Student: The target is bacterial DNA polymerase III: MEVNDIVLFDHQLLLNRSNNIDYKEGIIKSTISLMNFLKKNDLLIGIDPFNEDGSIKENIVIRKSNVTDEGFQLFVKPVNNWWNALDRGTPPEKVTILENGLKKILAAKK

The starting minibinder is: QELPPDAKVEAIEYIYVRLNDKGRLENFAFLFRYKNGKRVYYWVESAKEFEELLSKLSEENRKKVIELLKKVLKEMAGMSYEEFLKELEEEENQ

Predicted starting complex, target first:
């Protein structure tokens, strides 16, 4: 068993938690938002979550080795906080929590 | 959720951990990879579910689950396994 590389995100894990169509649509939308955010801010290493046609890949898995140090720090708390906000009704397209989290991470580097 | 017989498990690959707004453990999941290529995600949302999972596993696989959990708790939550067990029991009693 390989235990030296932590999985931070697994699209199929989240998608398969429920067969409810509204739930699955929410997971797809939130995954698109998260992957766009990670790619736009250059937080991904050695992985591209999008197909050539712009759609998300079906089997996205993000490991600790697939993100920069800043990307890892984003997953530790801001991404978790963002998921909790989505559960409370925040639209999946709203990534303000991720933006603020990244800003704090970058400011702390000074 | 259904977990196939333990003897068919080839690997246990990762644990997802999610915290609520208060920083308490909300849920986590394991990926079980079976010898026939099947992959099963096992979600744990309570102490009872965690005990049930461990009771279904061989001693060898139980150790693997605990070691994975220790690594993820440390890396993602800054939490020891002992703190996790204590928090999990406190949630069960609420």
């Amino acid at each position: 068993m390989e235990v030296n590389d932590i999985v931070l995100f697994d699209h199929q894990l989240l998608l398969n938690r429920s067969n409810n169509i509204d739930y699955k649509e929410g997971i797809i939308k939130s995954t698109i938002s998260l992957m766009n955010f990670l790619k736009k801010n250059d937080l991904l290493i050695g992985i591209d979550p999008f197909n050539e046609d712009g759609s998300i890949k079906e089997n996205i898995v993000i490991r600790k080795s697939n993100v920069t140090d800043e990307g890892f720090q984003l997953f530790v708390k801001p991404v978790n906080n963002w998921w909790n906000a989505l559960d409370r009704g925040t639209p999946p397209e709203k990534v303000t929590i991720l933006e603020n989290g990244l800003k704090k991470i970058l400011a702390a580097k000074k | 959720q259904e977990l196939p017989p333990d003897a068919k498990v080839e690997a246990i690959e990762y644990i997802y951990v999610r915290l609520n707004d208060k920083g308490r453990l909300e849920n986590f999941a394991f990926l079980f990879r079976y010898k026939n290529g099947k992959r099963v995600y096992y979600w744990v949302e309570s102490a009872k579910e965690f005990e049930e999972l461990l009771s279904k596993l061989s001693e060898e696989n139980r150790k693997k689950v605990i070691e994975l959990l220790k690594k993820v708790l440390k890396e993602m939550a800054g939490m020891s396994y002992e703190e996790f067990l204590k928090e999990l029991e406190e949630e069960e009693n609420q």

All structures and binding outcomes here are computed, not measured.

Does the design with N to L at position 20 of the binder outperform the start?

Tutor: No, they are predicted to perform alike. The loop asparagine only grazes target N84, and leucine finds no lasting partner. Binder D21 loses its bonds to target N84 and R88, while binder E26 no longer crowds the like-charged target D87, which may compensate. The start remains the current lead.

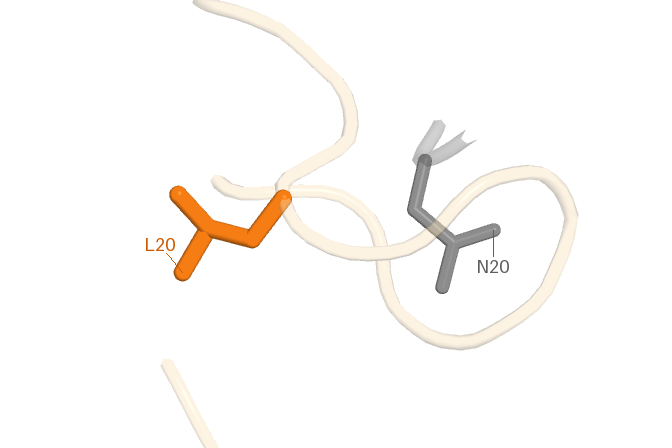
N to L at position 20, with the old binder overlaid on the new pose: old side chain gray, new orange, and target residues (blue in close-ups) too distant to draw. Throughout, dashed lines are the polar contacts of just the one model drawn; the text counts only contacts that most of the models share.

Student: Does R to V at position 18 make a better or a worse binder?

Tutor: A worse one, by prediction. This first-strand arginine lies against target W83, hydrogen-bonds to its backbone and to N84, and forms a salt bridge with D87. The design cannot be placed reliably, but short, nonpolar valine presumably replaces little of that.

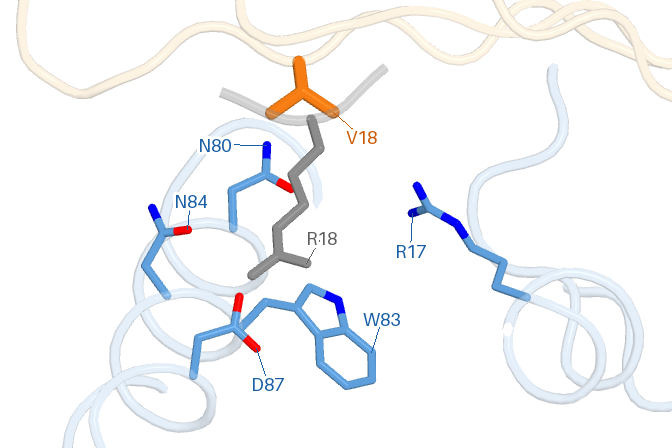
R to V at position 18, with target R17, N80, W83, N84 and D87.

Student: Can I order V to I at position 72 without worrying about losing binding?

Tutor: No, predicted binding drops. This second-helix valine only brushes target I6, and the isoleucine design's pose is uncertain, so the contacts leave the drop unexplained.

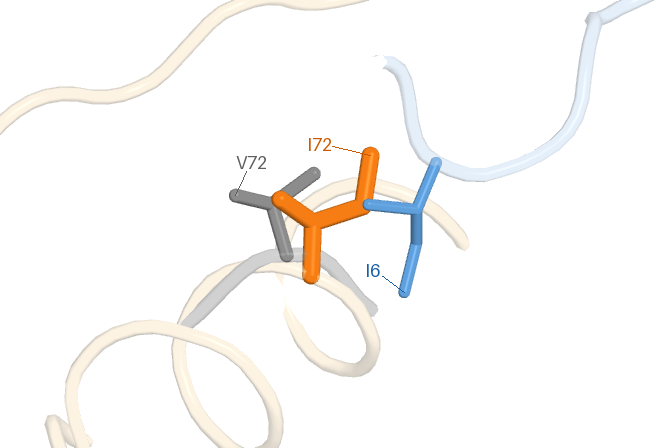
V to I at position 72, with target I6.

Student: With N to W at position 27 and F to A at position 28, should I expect to keep, gain or lose binding?

Tutor: Expect a gain. On the second strand, N27 hardly reaches target R17, whereas the broad tryptophan ring rests against both L14 and R17. Position 28 has no stable target contact either way, and binder Y14 adds a hydrogen bond to target D10. Extra buried surface may help, though neither edit is tested alone. Both enter the current lead.

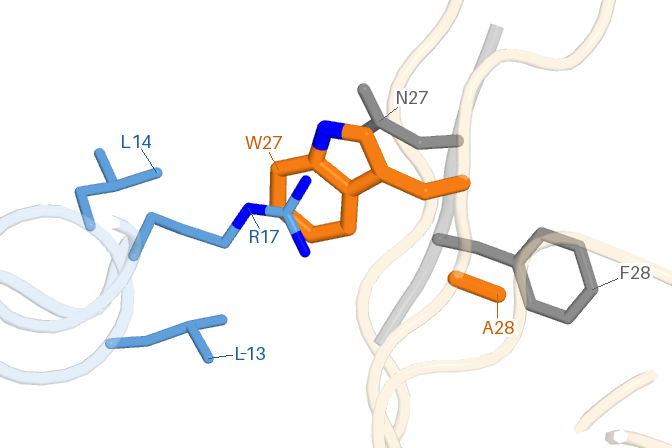
N to W at position 27 and F to A at position 28, with target L13, L14 and R17.

Student: Is W to F at position 43 an upgrade or a downgrade?

Tutor: A predicted upgrade, and it carries forward. This third-strand ring keeps target L13 and R17 and also meets N16, while binder W27 now reaches target L13. A smaller ring may fit better against this helix.

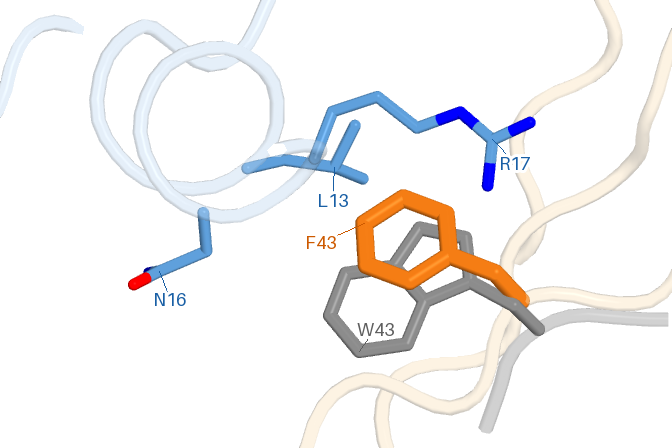
W to F at position 43, with target L13, N16 and R17.

Student: Would I regret ordering Y to R at position 41 with E to Q at position 75?

Tutor: Probably; modelled binding gets far worse. On the third strand, arginine turns tyrosine's hydrogen bond with target D10 into a salt bridge but removes the ring beside L13. On the second helix, glutamine reduces a salt bridge with target K64 to a hydrogen bond. Either loss could be responsible.

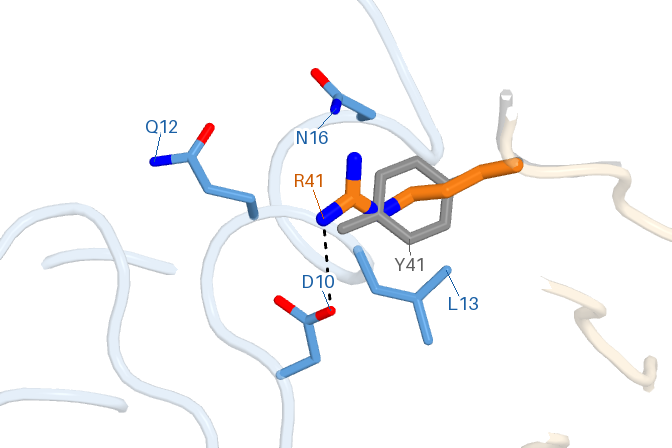
Y to R at position 41, with target D10, Q12, L13 and N16.

Student: Does F to Y at position 43 outperform the current lead?

Tutor: No, their computed binding is alike. Tyrosine retains target L13 and R17 and hydrogen-bonds to the L13 backbone, but leaves N16, and binder R18 loses hydrogen bonds to target N80 and N84. These changes may cancel, and F43 stays.

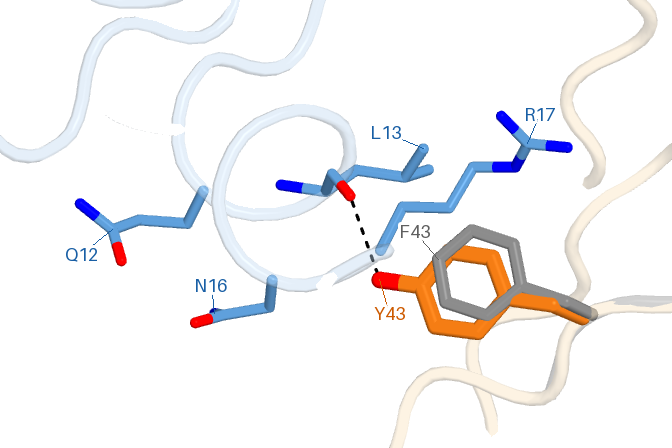
F to Y at position 43, with target Q12, L13, N16 and R17.

Student: Does E to K at position 26 give a better or a worse binder?

Tutor: A better one, the predictions say. The second-strand glutamate puts a negative charge near target D87. Lysine forms a salt bridge there and hydrogen-bonds to target N84. Turning repulsion into attraction likely explains the gain, and K26 joins the current lead.

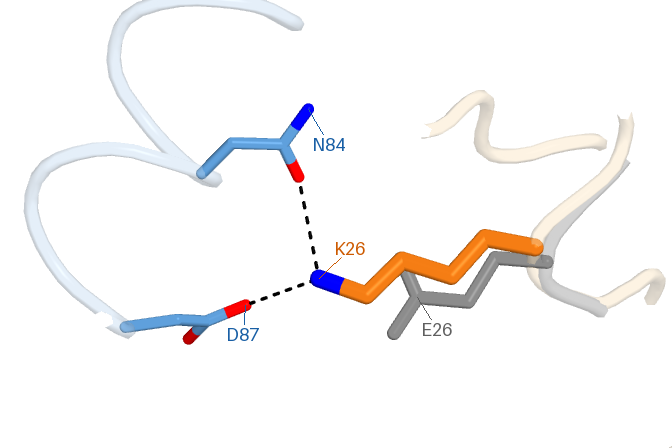
E to K at position 26, with target N84 and D87.

Student: Can I order Y to L at position 16 without risking binding?

Tutor: Yes, binding is expected to hold steady. On the first strand, leucine keeps tyrosine's contacts with target L8 and L13 and adds V7. Binder R18 loses its hydrogen bonds to target N80 and N84, perhaps offsetting that. The current lead keeps Y16.

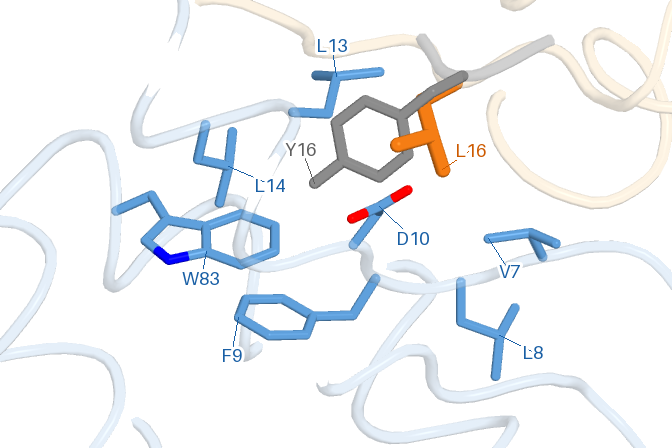
Y to L at position 16, with target residues including V7, L8 and L13.

Student: Would A to G at position 29 with K to E at position 71 keep, gain or lose binding?

Tutor: It is predicted to lose a great deal. Glycine removes the second-strand methyl group touching target L13 and may loosen the strand. On the second helix, glutamate settles against target V3, which lysine only skims. This design alone cannot separate the two effects, and it is set aside.

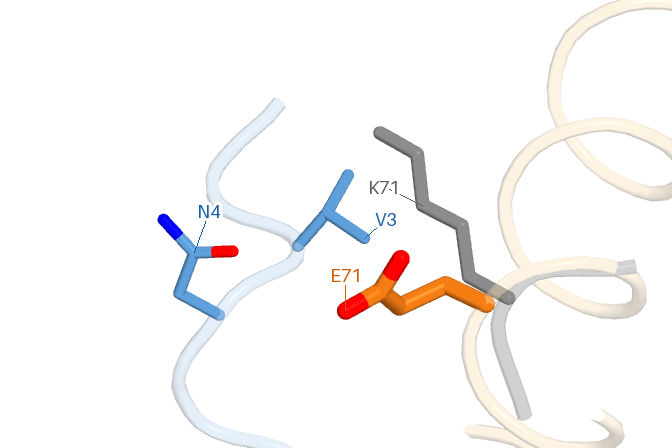
K to E at position 71, with target V3 and N4.

Student: Is I to V at position 15 with K to E at position 71 an upgrade or a downgrade?

Tutor: A computed upgrade, so both edits carry forward. First-strand position 15 has no persistent target contact before or after. E71 again meets target V3, while binder L68 loses it, so the contacts hardly explain the gain. Since E71 is tolerated here, glycine is the likelier cause of the previous drop.

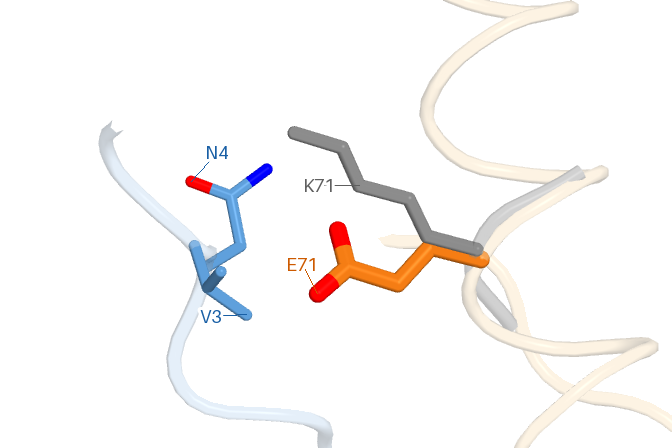
K to E at position 71 in this design, with target V3 and N4.

Student: Would I regret ordering Y to L at position 16 on this current lead?

Tutor: Probably; predicted binding gets worse. Leucine touches target V7, L8 and L13, where tyrosine now touches only L13. Binder R18 again loses its hydrogen bonds, and this time binder Y41 also loses its bond to target D10. That may be why a previously neutral edit now has a cost.

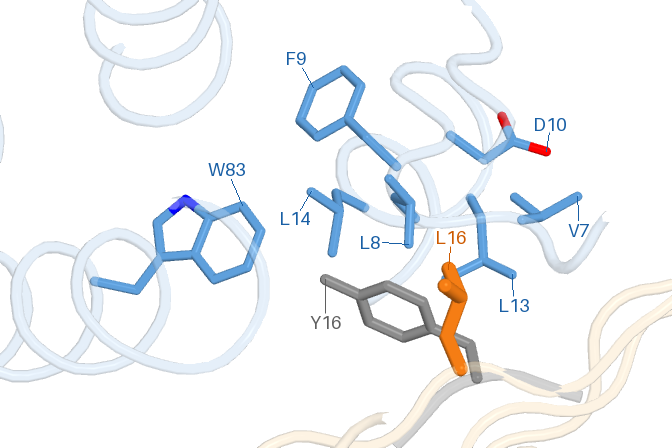
Y to L at position 16, with target residues including V7, L8, D10 and L13.

Student: Does Y to R at position 14 with E to N at position 45 outperform the current lead?

Tutor: No, it is predicted to underperform badly. First-strand Y14 lies against target V7, D10 and L13 and hydrogen-bonds to D10. Arginine makes a salt bridge with D10 but abandons L13 and approaches the positive target R63. Loop position 45 trades its salt bridge with target R17 for a hydrogen bond. Both edits may contribute.

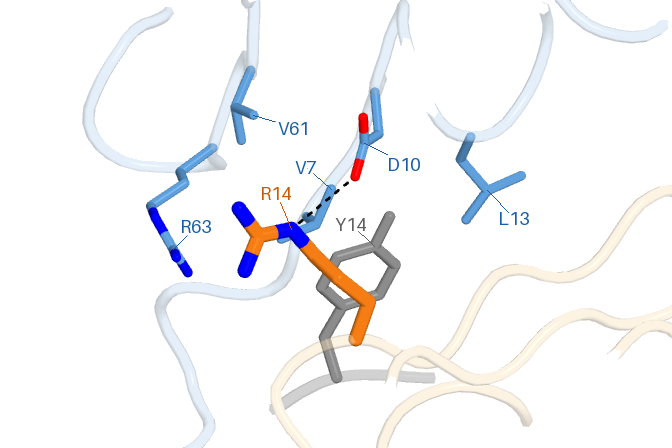
Y to R at position 14, with target V7, D10, L13, V61 and R63.

Student: Is the binder better or worse with R to D at position 18 and L to E at position 19?

Tutor: Far worse, as modelled, with no dependable pose. In the current lead, R18 pairs with target D87, and both R18 and the L19 backbone hydrogen-bond to target N80 and N84. Two acidic side chains here plausibly repel D87, though their separate effects are unknown.

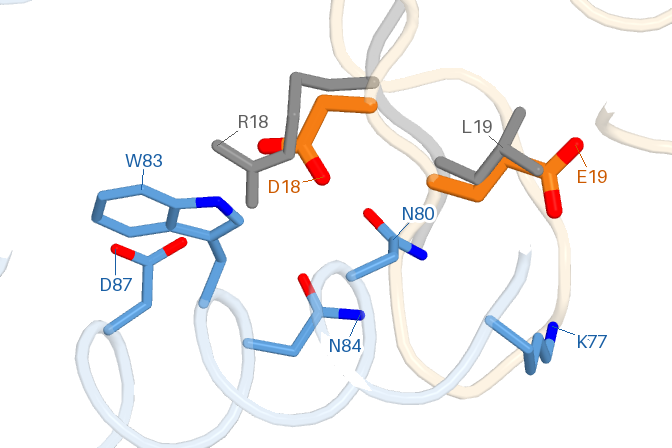
R to D at position 18 and L to E at position 19, with target K77, N80, W83, N84 and D87.

Student: Can I order M to F at position 76 without losing binding?

Tutor: No, expected binding falls sharply. This second-helix methionine nestles among target I6, L8, F72 and V76, while phenylalanine keeps only L8 and V76. A flexible chain probably follows this hydrophobic patch better than a rigid ring.

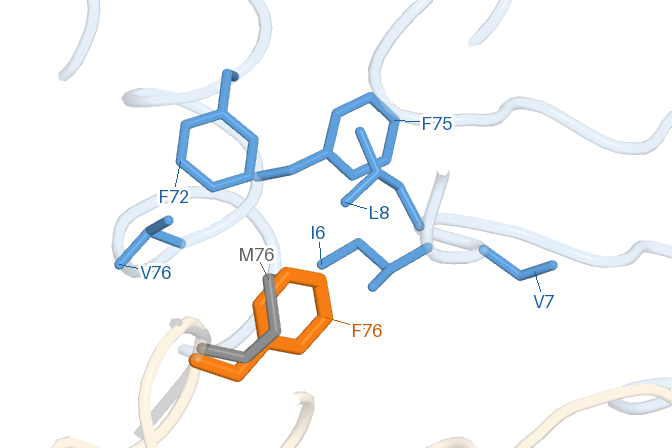
M to F at position 76, with target residues including I6, L8, F72 and V76.

Student: Should R to Y at position 18 with E to D at position 45 keep, gain or lose binding?

Tutor: A large loss is predicted. Tyrosine contacts target N80 and W83 and hydrogen-bonds to D87, but cannot reproduce arginine's salt bridge. Aspartate preserves the loop's salt bridge with target R17, so position 18 is the likelier cause, though this design does not isolate it.

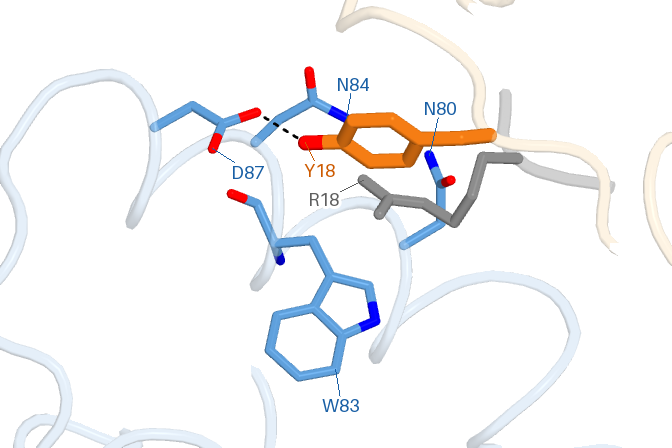
R to Y at position 18, with target N80, W83, N84 and D87.

Student: Which design comes out best overall?

Tutor: The one combining I to V at position 15, E to K at position 26, N to W at position 27, F to A at position 28, W to F at position 43 and K to E at position 71. It is predicted to bind far better than the start, with a confidently modelled interface.

Its sequence is: QELPPDAKVEAIEYVYVRLNDKGRLKWAAFLFRYKNGKRVYYFVESAKEFEELLSKLSEENRKKVIELLKEVLKEMAGMSYEEFLKELEEEENQ

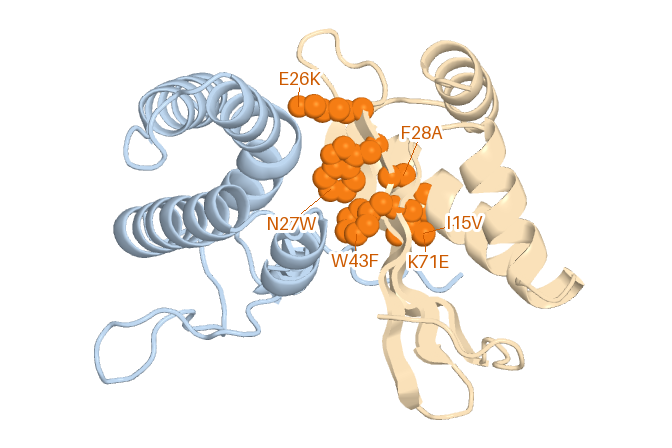
The final complex, with the target pale blue, the binder pale orange and side chains that differ from the start as orange spheres.

Student: What does this target want from a binder?

Tutor: The predictions favor aromatic cover around target L13, from binder Y14, Y16, W27, Y41 and F or Y at position 43, with alanine at 29. They favor complementary charges: binder R18 and K26 for target D87, and binder D21, E45 and E75 for target R88, R17 and K64 respectively. Flexible binder M76 suits the hydrophobic patch around target L8 and F72.

They disfavor replacing binder R18, or placing phenylalanine at 76 or isoleucine at 72. Paired edits also caution against glycine at 29 and arginine at 14 or 41, even when arginine gains a salt bridge.